Researcher: A tryptophan surrounded by acidic side chains dominates this site. It belongs to a porin domain-containing protein from Hydrogenophilus, and the chain here may be one domain of it. The binder is a nanobody. Both chains are numbered sequentially, not by an antibody scheme.

Target sequence: MSVDDAGTMDAGGKKVEAGWSKAGDVRAWEVAAGFSPAEHWEIGVAWDREKDHASRERDRGGSLSVKWVPVQTDTGWSVGALFELGHRQWRSHATDEKDTYQTMSALGLATYRTNAHVIHLNVGVARDTQSDENTAVWGLGYEYELAETVALLAQYYGEEGSSPVRGVGVRWTVAEGMKVGVMVDRTTGRDRETAVALSWAWEF

Starting nanobody: QVQLVETGGGLVQPGGSLRLSCTASGFTLSKRQVTWYRQAPGKQRELVAVILSKNNSTNYTDSVRGRFTISRDNTKNMVYLQMNSLKPEDTAVYYCNVYRLGSWGQGTQVTVSS

This is the structural model for those sequences.
């Protein structure tokens, strides 16, 4: 899911994640690793690459994140924050130009859990060194535990100045601590585009 | 809320000239990387020209190099594509986009025919 949860691993917990997506002529993949050095804290690194095969443009980068969830419950509300810094490179193979820039974001996170239902809320701001403008970002996520190993997912998210995205998906627990998922997302508005995303995660 | 609008398209004869304009509402183009794309009927959208954010460096695809010029006017918050020596193969809908903007404008039609 593109909407973040207000939750961390137990202290000493570790995870790795991988994802792939396709939207029209755009292909992307990402990998991430996370570690919880203490209760209520999670540190992550990620790397991703996105390529538009029609326009022959590529965008790739790495990021560092810190998640803090001081209020974390198994039932009811959990509340936290997520901070991220990134360094990215854009390149056009059509013109042989490239440019680098940095990104930063801060999100407030909330998650509500009751029985088989989970609701996620994200609200925050993002900024990059090209625009030098703050952009509001937001997200709403929903999970339904259809079975112990199967969750149904829905999300609706966006940022200031862009059309929102809506999506649905399924997540399967395929082994202890190991999950795979598929999401189908669609942008709203005039340039409607459907994306398919595959994900894999392992927590150990 | 944030919008990019392309204007300046039209019908011209081969060898003619047009100047396309890209305007923005809700944000400033002066520090932004701006790219012009075009899409002919039945073809994929292709990149045509780029102006970088940091130093206003410009570059072009080989098919338009020497004929097209991208430029920026920060006092008017505009980016232009000057198209000279137009050919029938330049016929397309032209779009501008700002790097990391999540949507496209309507574009402006350029038709080169006798």
């Amino acid at each position: 899911m593109s909407v973040d949860d207000a939750g961390t691993m137990d202290a000493g917990g570790k995870k790795v994640e991988a994802g792939w997506s396709k939207a029209g002529d755009v292909r992307a993949w990402e990998v991430a690793a996370g570690f919880s050095p203490a209760e209520h804290w999670e540190i992550g690194v990620a790397w991703d690459r996105e390529k538009d095969h029609a326009s022959r443009e590529r965008d790739r980068g790495g990021s560092l994140s810190v998640k803090w969830v001081p209020v974390q419950t198994d039932t009811g509300w959990s509340v936290g924050a997520l901070f991220e810094l990134g360094h990215r490179q854009w390149r056009s193979h059509a013109t042989d130009e490239k440019d680098t820039y940095q990104t930063m974001s801060a999100l407030g996170l909330a998650t509500y859990r009751t029985n088989a239902h989970v609701i996620h809320l994200n609200v925050g701001v993002a900024r990059d060194t090209q625009s030098d403008e703050n952009t509001a970002v937001w997200g709403l996520g929903y999970e339904y535990e259809l079975a112990e190993t199967v969750a149904l997912l829905a999300q609706y998210y966006g940022e200031e100045g862009s059309s929102p995205v809506r999506g649905v998906g399924v997540r399967w627990t395929v082994a202890e601590g190991m999950k795979v998922g598929v999401m189908v997302d669609r942008t709203t508005g005039r340039d409607r585009e459907t994306a398919v995303a595959l994900s894999w995660a392992w927590e150990f | 809320q944030v919008q990019l609008v392309e204007t300046g398209g039209g019908l011209v004869q081969p060898g003619g000239s047009l100047r396309l304009s890209c305007t923005a509402s809700g944000f400033t183009l002066s520090k932004r990387q701006v790219t012009w794309y075009r899409q002919a009927p039945g073809k994929q959208r292709e990149l045509v020209a780029v102006i970088l954010s940091k130093n206003n460096s410009t570059n072009y695809t080989d098919s338009v190099r020497g004929r097209f010029t991208i430029s920026r006017d920060n006092t008017k918050n505009m980016v232009y594509l000057q198209m000279n020596s137009l050919k029938p193969e330049d016929t397309a809908v032209y779009y501008c986009n700002v790097y990391r903007l999540g949507s496209w404008g309507q574009g402006t039609q350029v038709t080169v025919s006798s």

How does the nanobody meet that tryptophan, and how far can the answer be trusted?

Modeller: All the structures and binding effects here are computed, not measured at the bench, so whether any design really binds is unknown. In the starting model, the target's Trp90 is touched by the binder's Gln33 (CDR1), Val50 (CDR2) and Tyr99 (CDR3). Acids lie around it: Glu57, Asp59, Glu97 and Asp99 on strands, Asp132 and Glu133 in a loop. The binder's Lys31 forms a salt bridge with Asp132, and its Lys54 forms one with Asp99.

Researcher: The first step is Gly102His, in CDR3. Glycine has no side chain and only grazes the target's Ser162. What does an imidazole do there?

Modeller: Computed binding stays about level, so the starting design remains the running best. His102 finds no steady partner on the target. Elsewhere, the backbones of Val2 and the target's Gly161 now hydrogen-bond, while Tyr99 loses its hydrogen bond to the target's Tyr101. Those shifts may roughly cancel.

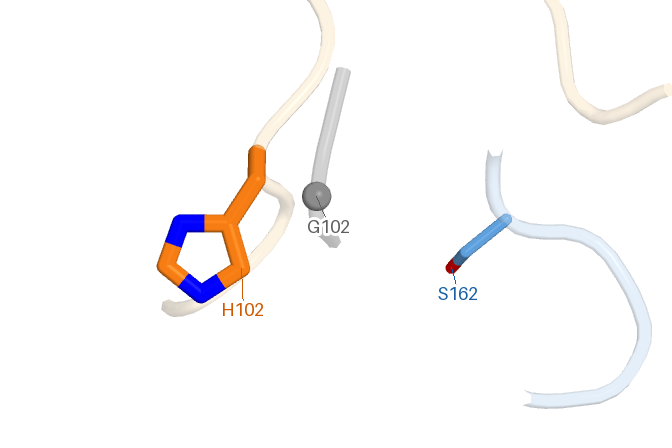
Close-up of Gly102His near the target's Ser162, with the old side chain in gray, the new one in orange and the target's residues in blue. Here and below, any dashes link polar atoms that lie close in one sampled model; a bond that most other predictions lack is treated as absent in the text.

Researcher: The next step pairs Phe27Trp + Tyr99Leu. Phe27, in CDR1, skims the target's Glu133. Tyr99, in CDR3, packs against Asp59, Trp90 and Tyr101 and hydrogen-bonds to Asp59 and Tyr101. What happens when both change?

Modeller: The pair is expected to help, and it becomes the running best. Trp27 touches Glu133 as lightly as Phe27 did. Leu99 gives up both hydrogen bonds and its contact with Asp59, but packs on Trp90, Tyr101 and Gln130. The backbone of Gln33 also gains a hydrogen bond to Gln130. A greasy side chain plausibly suits the two aromatic rings, though this step can't divide the credit between the changes.

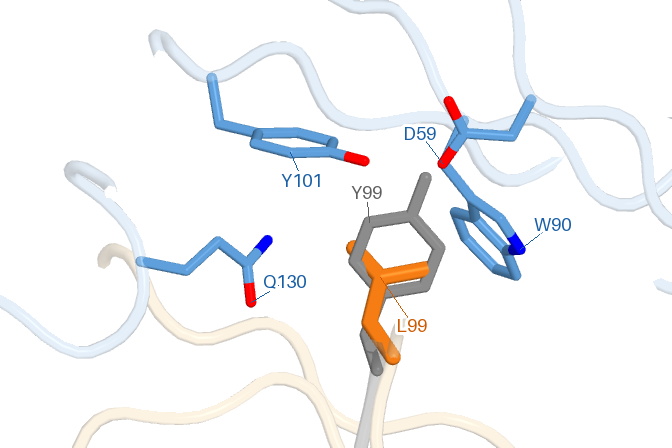
Close-up of Tyr99Leu beside the target's Asp59, Trp90, Tyr101 and Gln130.

Researcher: Position 102 comes up again, this time as Gly102Arg. The glycine now brushes both Ser162 and Asp191 of the target. Does a long, positively charged side chain fare differently from histidine?

Modeller: Yes, computed binding goes up, and Arg102 joins the running best. The contacts don't explain it: in this model the arginine only grazes Ser162. A positive charge near an acid-rich surface may be favorable in itself, but that is a guess.

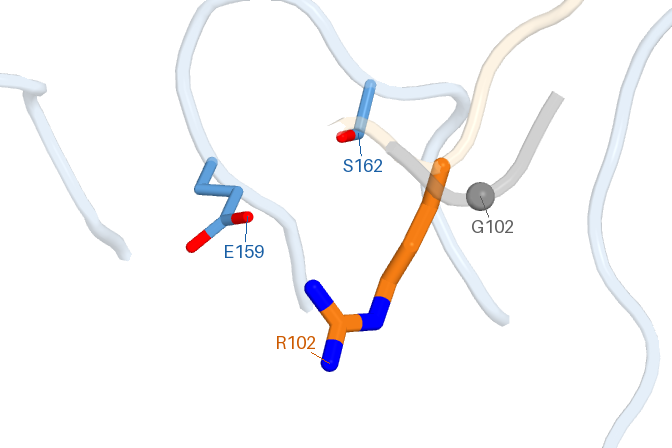
Close-up of Gly102Arg near the target's Glu159 and Ser162.

Researcher: Now Trp27Phe + Ser53Lys. The first change restores the original CDR1 residue. The second replaces a small CDR2 serine that packs on the target's Gln130. How does this pair do?

Modeller: It is expected to help, and both changes are carried forward. The side chain of Lys53 hydrogen-bonds to the backbone of the target's Thr129 and Gln130 and forms a salt bridge with Asp132. In exchange, Lys31 loses its own salt bridge with Asp132, and Arg32 loses one with Glu133. Phe27 has no steady contact. The new charge pairing is a likely reason for the gain, although the two changes aren't tested apart.

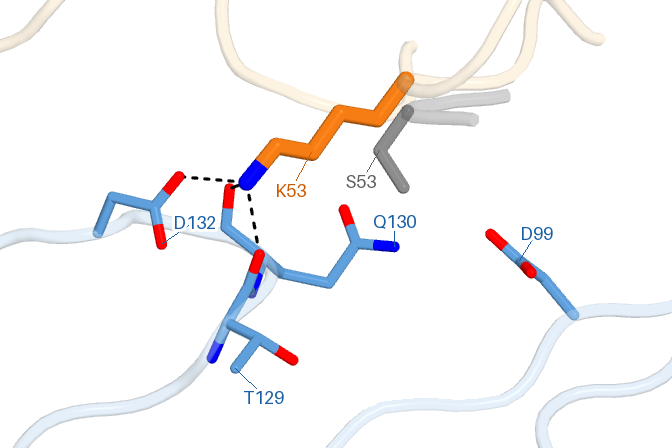
Close-up of Ser53Lys with the target's Asp99, Thr129, Gln130 and Asp132.

Researcher: The next step is Gln33Leu + Ser57Glu. Gln33 packs on Trp90 from CDR1, and Ser57, in CDR2, lightly touches the target's Glu97. What do a greasier residue and an added acid do?

Modeller: Computed binding barely moves, and the running best stays. Leu33 still packs on Trp90, adds Asp99, and keeps the backbone hydrogen bond to Gln130. Glu57 places a negative charge near Glu97, and Asn59 loses its hydrogen bond to that same acid. Any benefit from the leucine could be offset by this repulsion, but the pair alone can't show it.

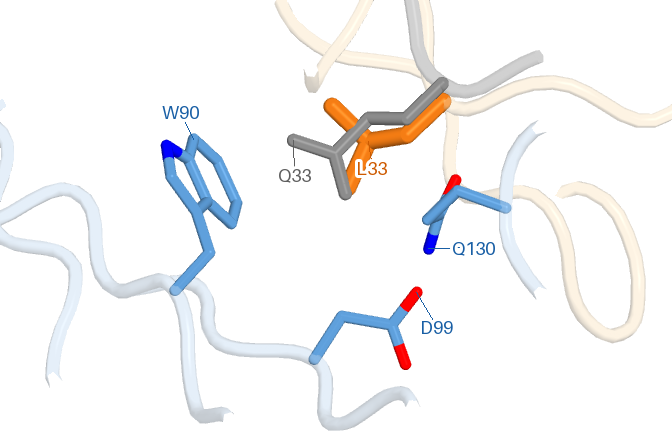
Close-up of Gln33Leu against the target's Trp90, Asp99 and Gln130.

Researcher: Then Lys31Arg + Leu99Val. One swaps a positive charge for another in CDR1; the other trims the CDR3 leucine that packs on Trp90, Tyr101 and Gln130. What is the effect?

Modeller: The pair is expected to hurt, so the running best is unchanged. Arg31 touches Gln130 as lightly as Lys31 did. Val99 keeps Tyr101 and Gln130 but no longer packs on Trp90. The shorter side chain probably fills the space less well, though the arginine's share remains untested.

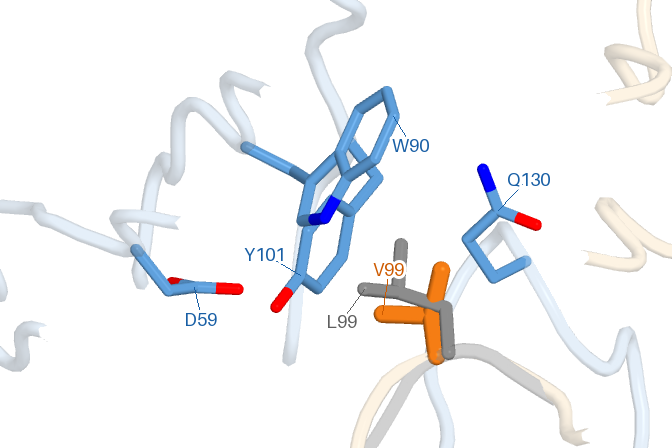
Close-up of Leu99Val beside the target's Asp59, Trp90, Tyr101 and Gln130.

Researcher: Lys53Arg stands alone in the next step. The charge is kept, but the shape of the head group differs. Can arginine take over the lysine's role?

Modeller: Not in the model: computed binding goes down, and Lys53 stays. Arg53 still packs on Gln130 and hydrogen-bonds to the backbone of Thr129. It loses the hydrogen bond to Gln130's backbone and the salt bridge with Asp132. With no other change involved, the bulkier head group seems a poorer fit for this loop.

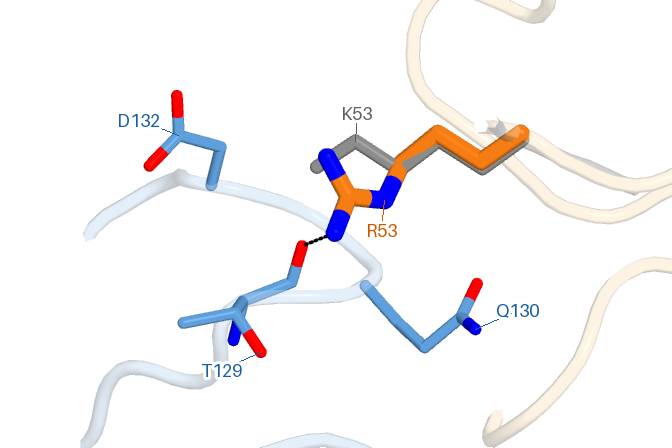
Close-up of Lys53Arg with the target's Thr129, Gln130 and Asp132.

Researcher: Next is Leu99Ile + Arg100Phe, two neighbors in CDR3. Arg100 packs on and hydrogen-bonds to the target's Tyr101, yet sits near Arg88, a like charge. What follows from replacing both?

Modeller: Computed binding goes down sharply, and the running best holds. Ile99 keeps Trp90 and Gln130 but loses Tyr101. Phe100 escapes the like charge and packs among Glu50, Asp52, Glu57, Arg58 and Asp59. An uncharged ring can't pair with those acids, which may explain part of the loss; the isoleucine may account for some too.

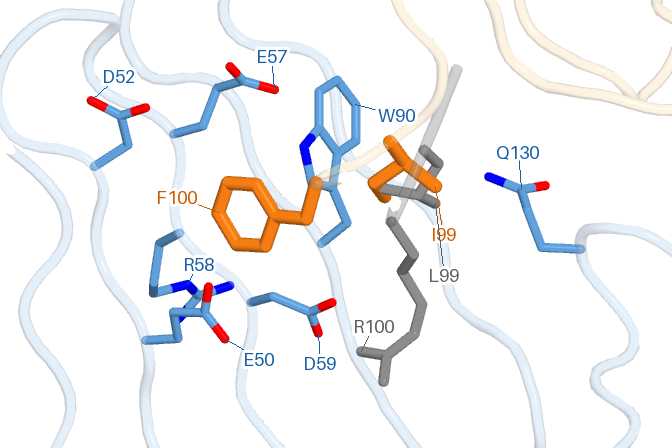
Close-up of Leu99Ile + Arg100Phe among the target's Glu50, Asp52, Glu57, Arg58, Asp59, Trp90 and Gln130.

Researcher: Gln33Leu returns, this time without the glutamate at 57. What does it do by itself?

Modeller: Almost nothing to computed binding, so the running best keeps Gln33. Leu33 again packs on Trp90 and Asp99 and keeps the backbone hydrogen bond to Gln130. Meanwhile, Leu47 loses its packing on the target's Ala94, and Arg100 loses its hydrogen bond to Tyr101. The added greasy contact may simply be offset by those losses.

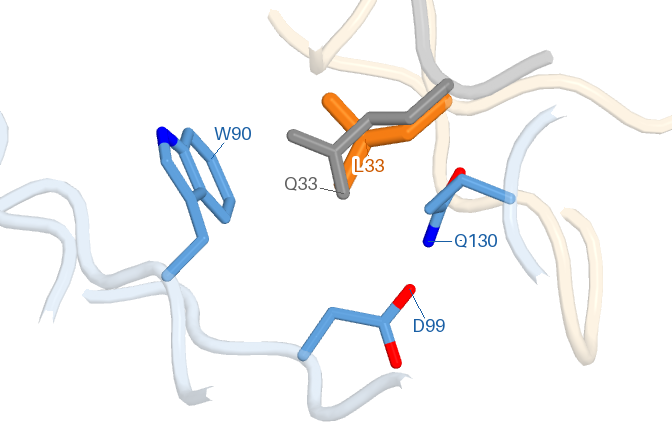
Close-up of Gln33Leu alone, with the target's Trp90, Asp99 and Gln130.

Researcher: Leu99Trp is also a single change. It sets a large aromatic ring near the target's Trp90 and Tyr101. How does the model judge it?

Modeller: It is expected to hurt badly, and Leu99 stays. Trp99 packs on the same three residues, Trp90, Tyr101 and Gln130. Even new polar links, from Gln1 to Ser163 and from Arg32 to Glu133, don't rescue it. The backbone hydrogen bond from Gln33 to Gln130 disappears, so the ring may be too bulky for this spot.

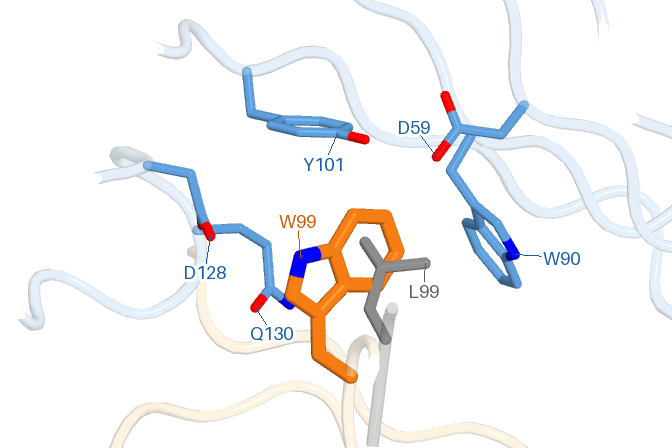
Close-up of Leu99Trp with the target's Asp59, Trp90, Tyr101, Asp128 and Gln130.

Researcher: The next step combines Arg32Ile + Lys54Glu. Arg32, in CDR1, packs on the target's Ser131, and Lys54, in CDR2, now only grazes Asp99. What happens when one positive charge is removed and another reversed?

Modeller: Computed binding falls a long way, leaving the running best in place. Ile32 does pack on Gln130 and Ser131, but Glu54 has no steady contact. Val2 loses its hold on Gly161, and Leu47 its packing on Ala94. Less positive charge facing an acidic surface is a plausible cause, without saying which change costs more.

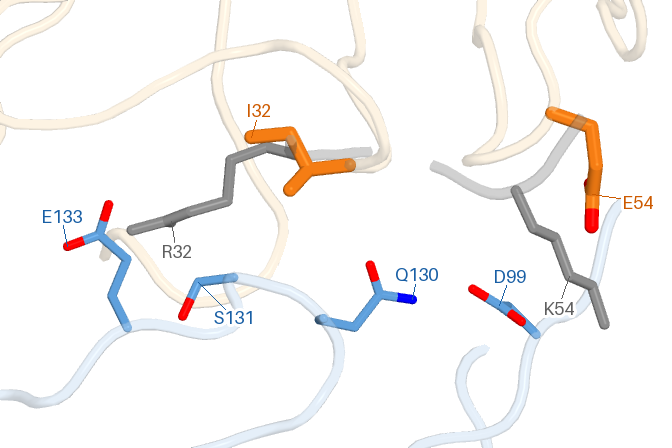
Close-up of Arg32Ile + Lys54Glu near the target's Asp99, Gln130, Ser131 and Glu133.

Researcher: Now Lys54His + Leu99Thr. The CDR3 leucine becomes a small polar residue while the CDR2 lysine becomes histidine. What is the outcome?

Modeller: A large drop in computed binding, with nothing carried forward. His54 lightly touches Asp99 and Thr100. Thr99 packs only on Gln130, losing both Trp90 and Tyr101, and Gln33's backbone hydrogen bond to Gln130 goes as well. Threonine is probably too small and polar to cover those rings, though histidine may contribute.

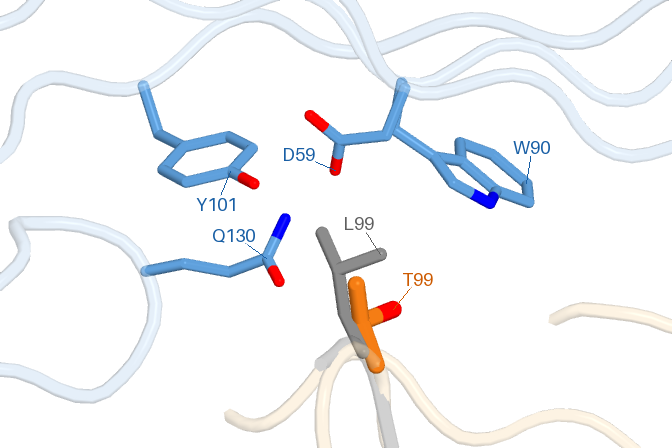
Close-up of Leu99Thr beside the target's Asp59, Trp90, Tyr101 and Gln130.

Researcher: Consider Gln33Glu + Arg100Tyr. One adds an acid beside Trp90; the other trades the CDR3 arginine for a neutral aromatic residue. Does the interface tolerate them?

Modeller: The pair is expected to hurt badly, and the running best stands. The model can't place this variant reliably, so there are no new contacts to interpret. Moving two positions toward negative charge in an acidic site is a reasonable suspect, but the changes can't be separated.

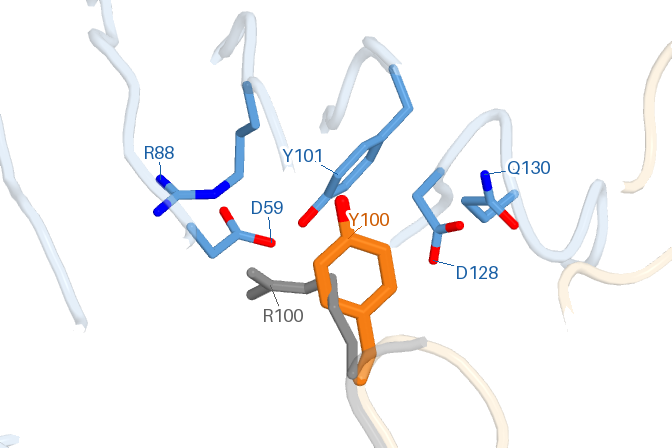
Close-up of Arg100Tyr, laid onto the earlier design's pose, with the target's Asp59, Arg88, Tyr101, Asp128 and Gln130.

Researcher: The next step is Arg32Lys + Leu52Glu. The first keeps its charge; the second puts an acid where a CDR2 leucine packs on the target's Glu97. How does that balance out?

Modeller: Computed binding goes down by a large margin, so neither change is kept. The side chain of Lys32 gains a hydrogen bond to the backbone of Ser131 while still packing there. Glu52 remains against Glu97, now as a like charge, and Val2 loses Gly161. Repulsion between the two acids is the likeliest culprit, though not an isolated one.

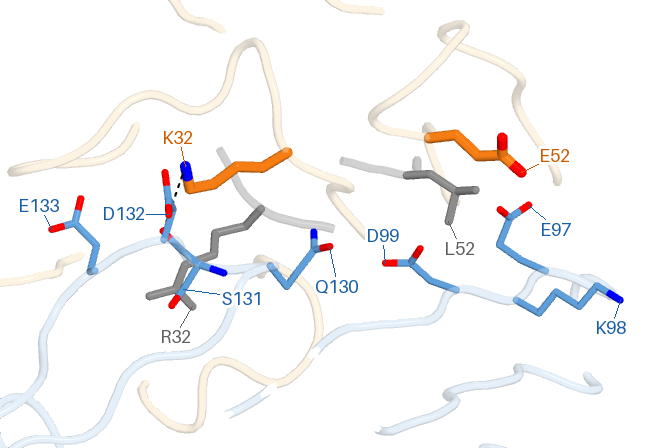
Close-up of Arg32Lys + Leu52Glu near the target's Glu97, Lys98, Asp99, Gln130, Ser131, Asp132 and Glu133.

Researcher: And Lys54Tyr + Ser103His? Lys54 still grazes Asp99, and Ser103, in CDR3, just reaches Asp191.

Modeller: This pair is expected to hurt, and the running best is unchanged. Tyr54 has no steady contact, and His103 touches Asp191 as lightly as the serine did. Contacts this slight explain little; losing the lysine's charge may matter.

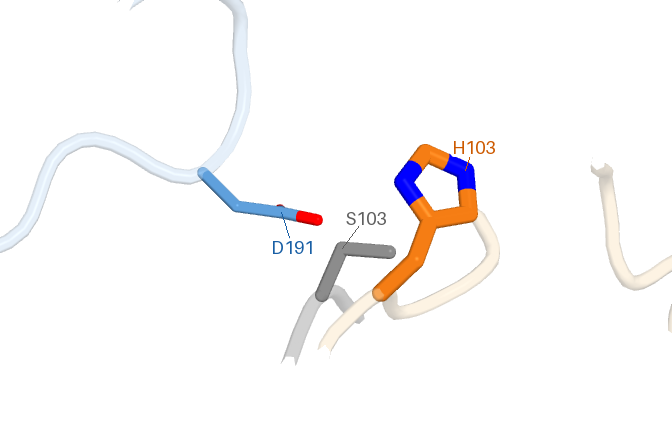
Close-up of Ser103His near the target's Asp191.

Researcher: Which design comes out on top, then?

Modeller: The one carrying Ser53Lys + Tyr99Leu + Gly102Arg, with Phe27 as at the start. Its computed binding is far above that of the starting design, and its predicted interface is confident. In this model Arg102 forms a salt bridge with the target's Glu50.

Best design: QVQLVETGGGLVQPGGSLRLSCTASGFTLSKRQVTWYRQAPGKQRELVAVILKKNNSTNYTDSVRGRFTISRDNTKNMVYLQMNSLKPEDTAVYYCNVLRLRSWGQGTQVTVSS

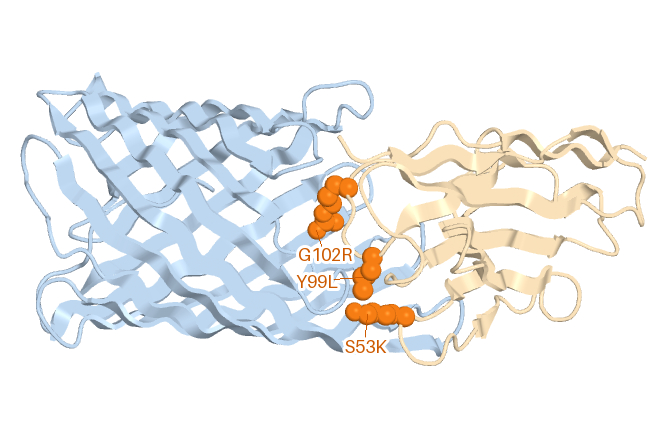
The whole complex, target in pale blue and binder in pale orange, with the side chains that differ from the start shown as orange spheres.

Researcher: What does this target want from a binder?

Modeller: The predictions favor a mid-sized greasy residue at 99, against Trp90 and Tyr101. Leucine does best; tryptophan alone hurts badly, and valine, isoleucine and threonine all sit in losing pairs. They favor lysine at 53, where it reaches the Thr129 to Asp132 loop and arginine is a weaker stand-in. At 102 they favor arginine over glycine, while histidine adds nothing.

Keeping Arg100, Leu52 and Lys54 looks prudent, since every step that replaces one of them loses, but always alongside another change. Arg32 carries the same doubt. Position 33 is forgiving: glutamine and leucine score alike, while glutamate appears only in a failed pair. Around the edge, Tyr37, Gln44, Leu47, Asn59 and Trp104 hold contacts that no step tests directly.

Above all, avoid adding acids to the binder: this surface already has plenty, and no step that introduces one improves computed binding.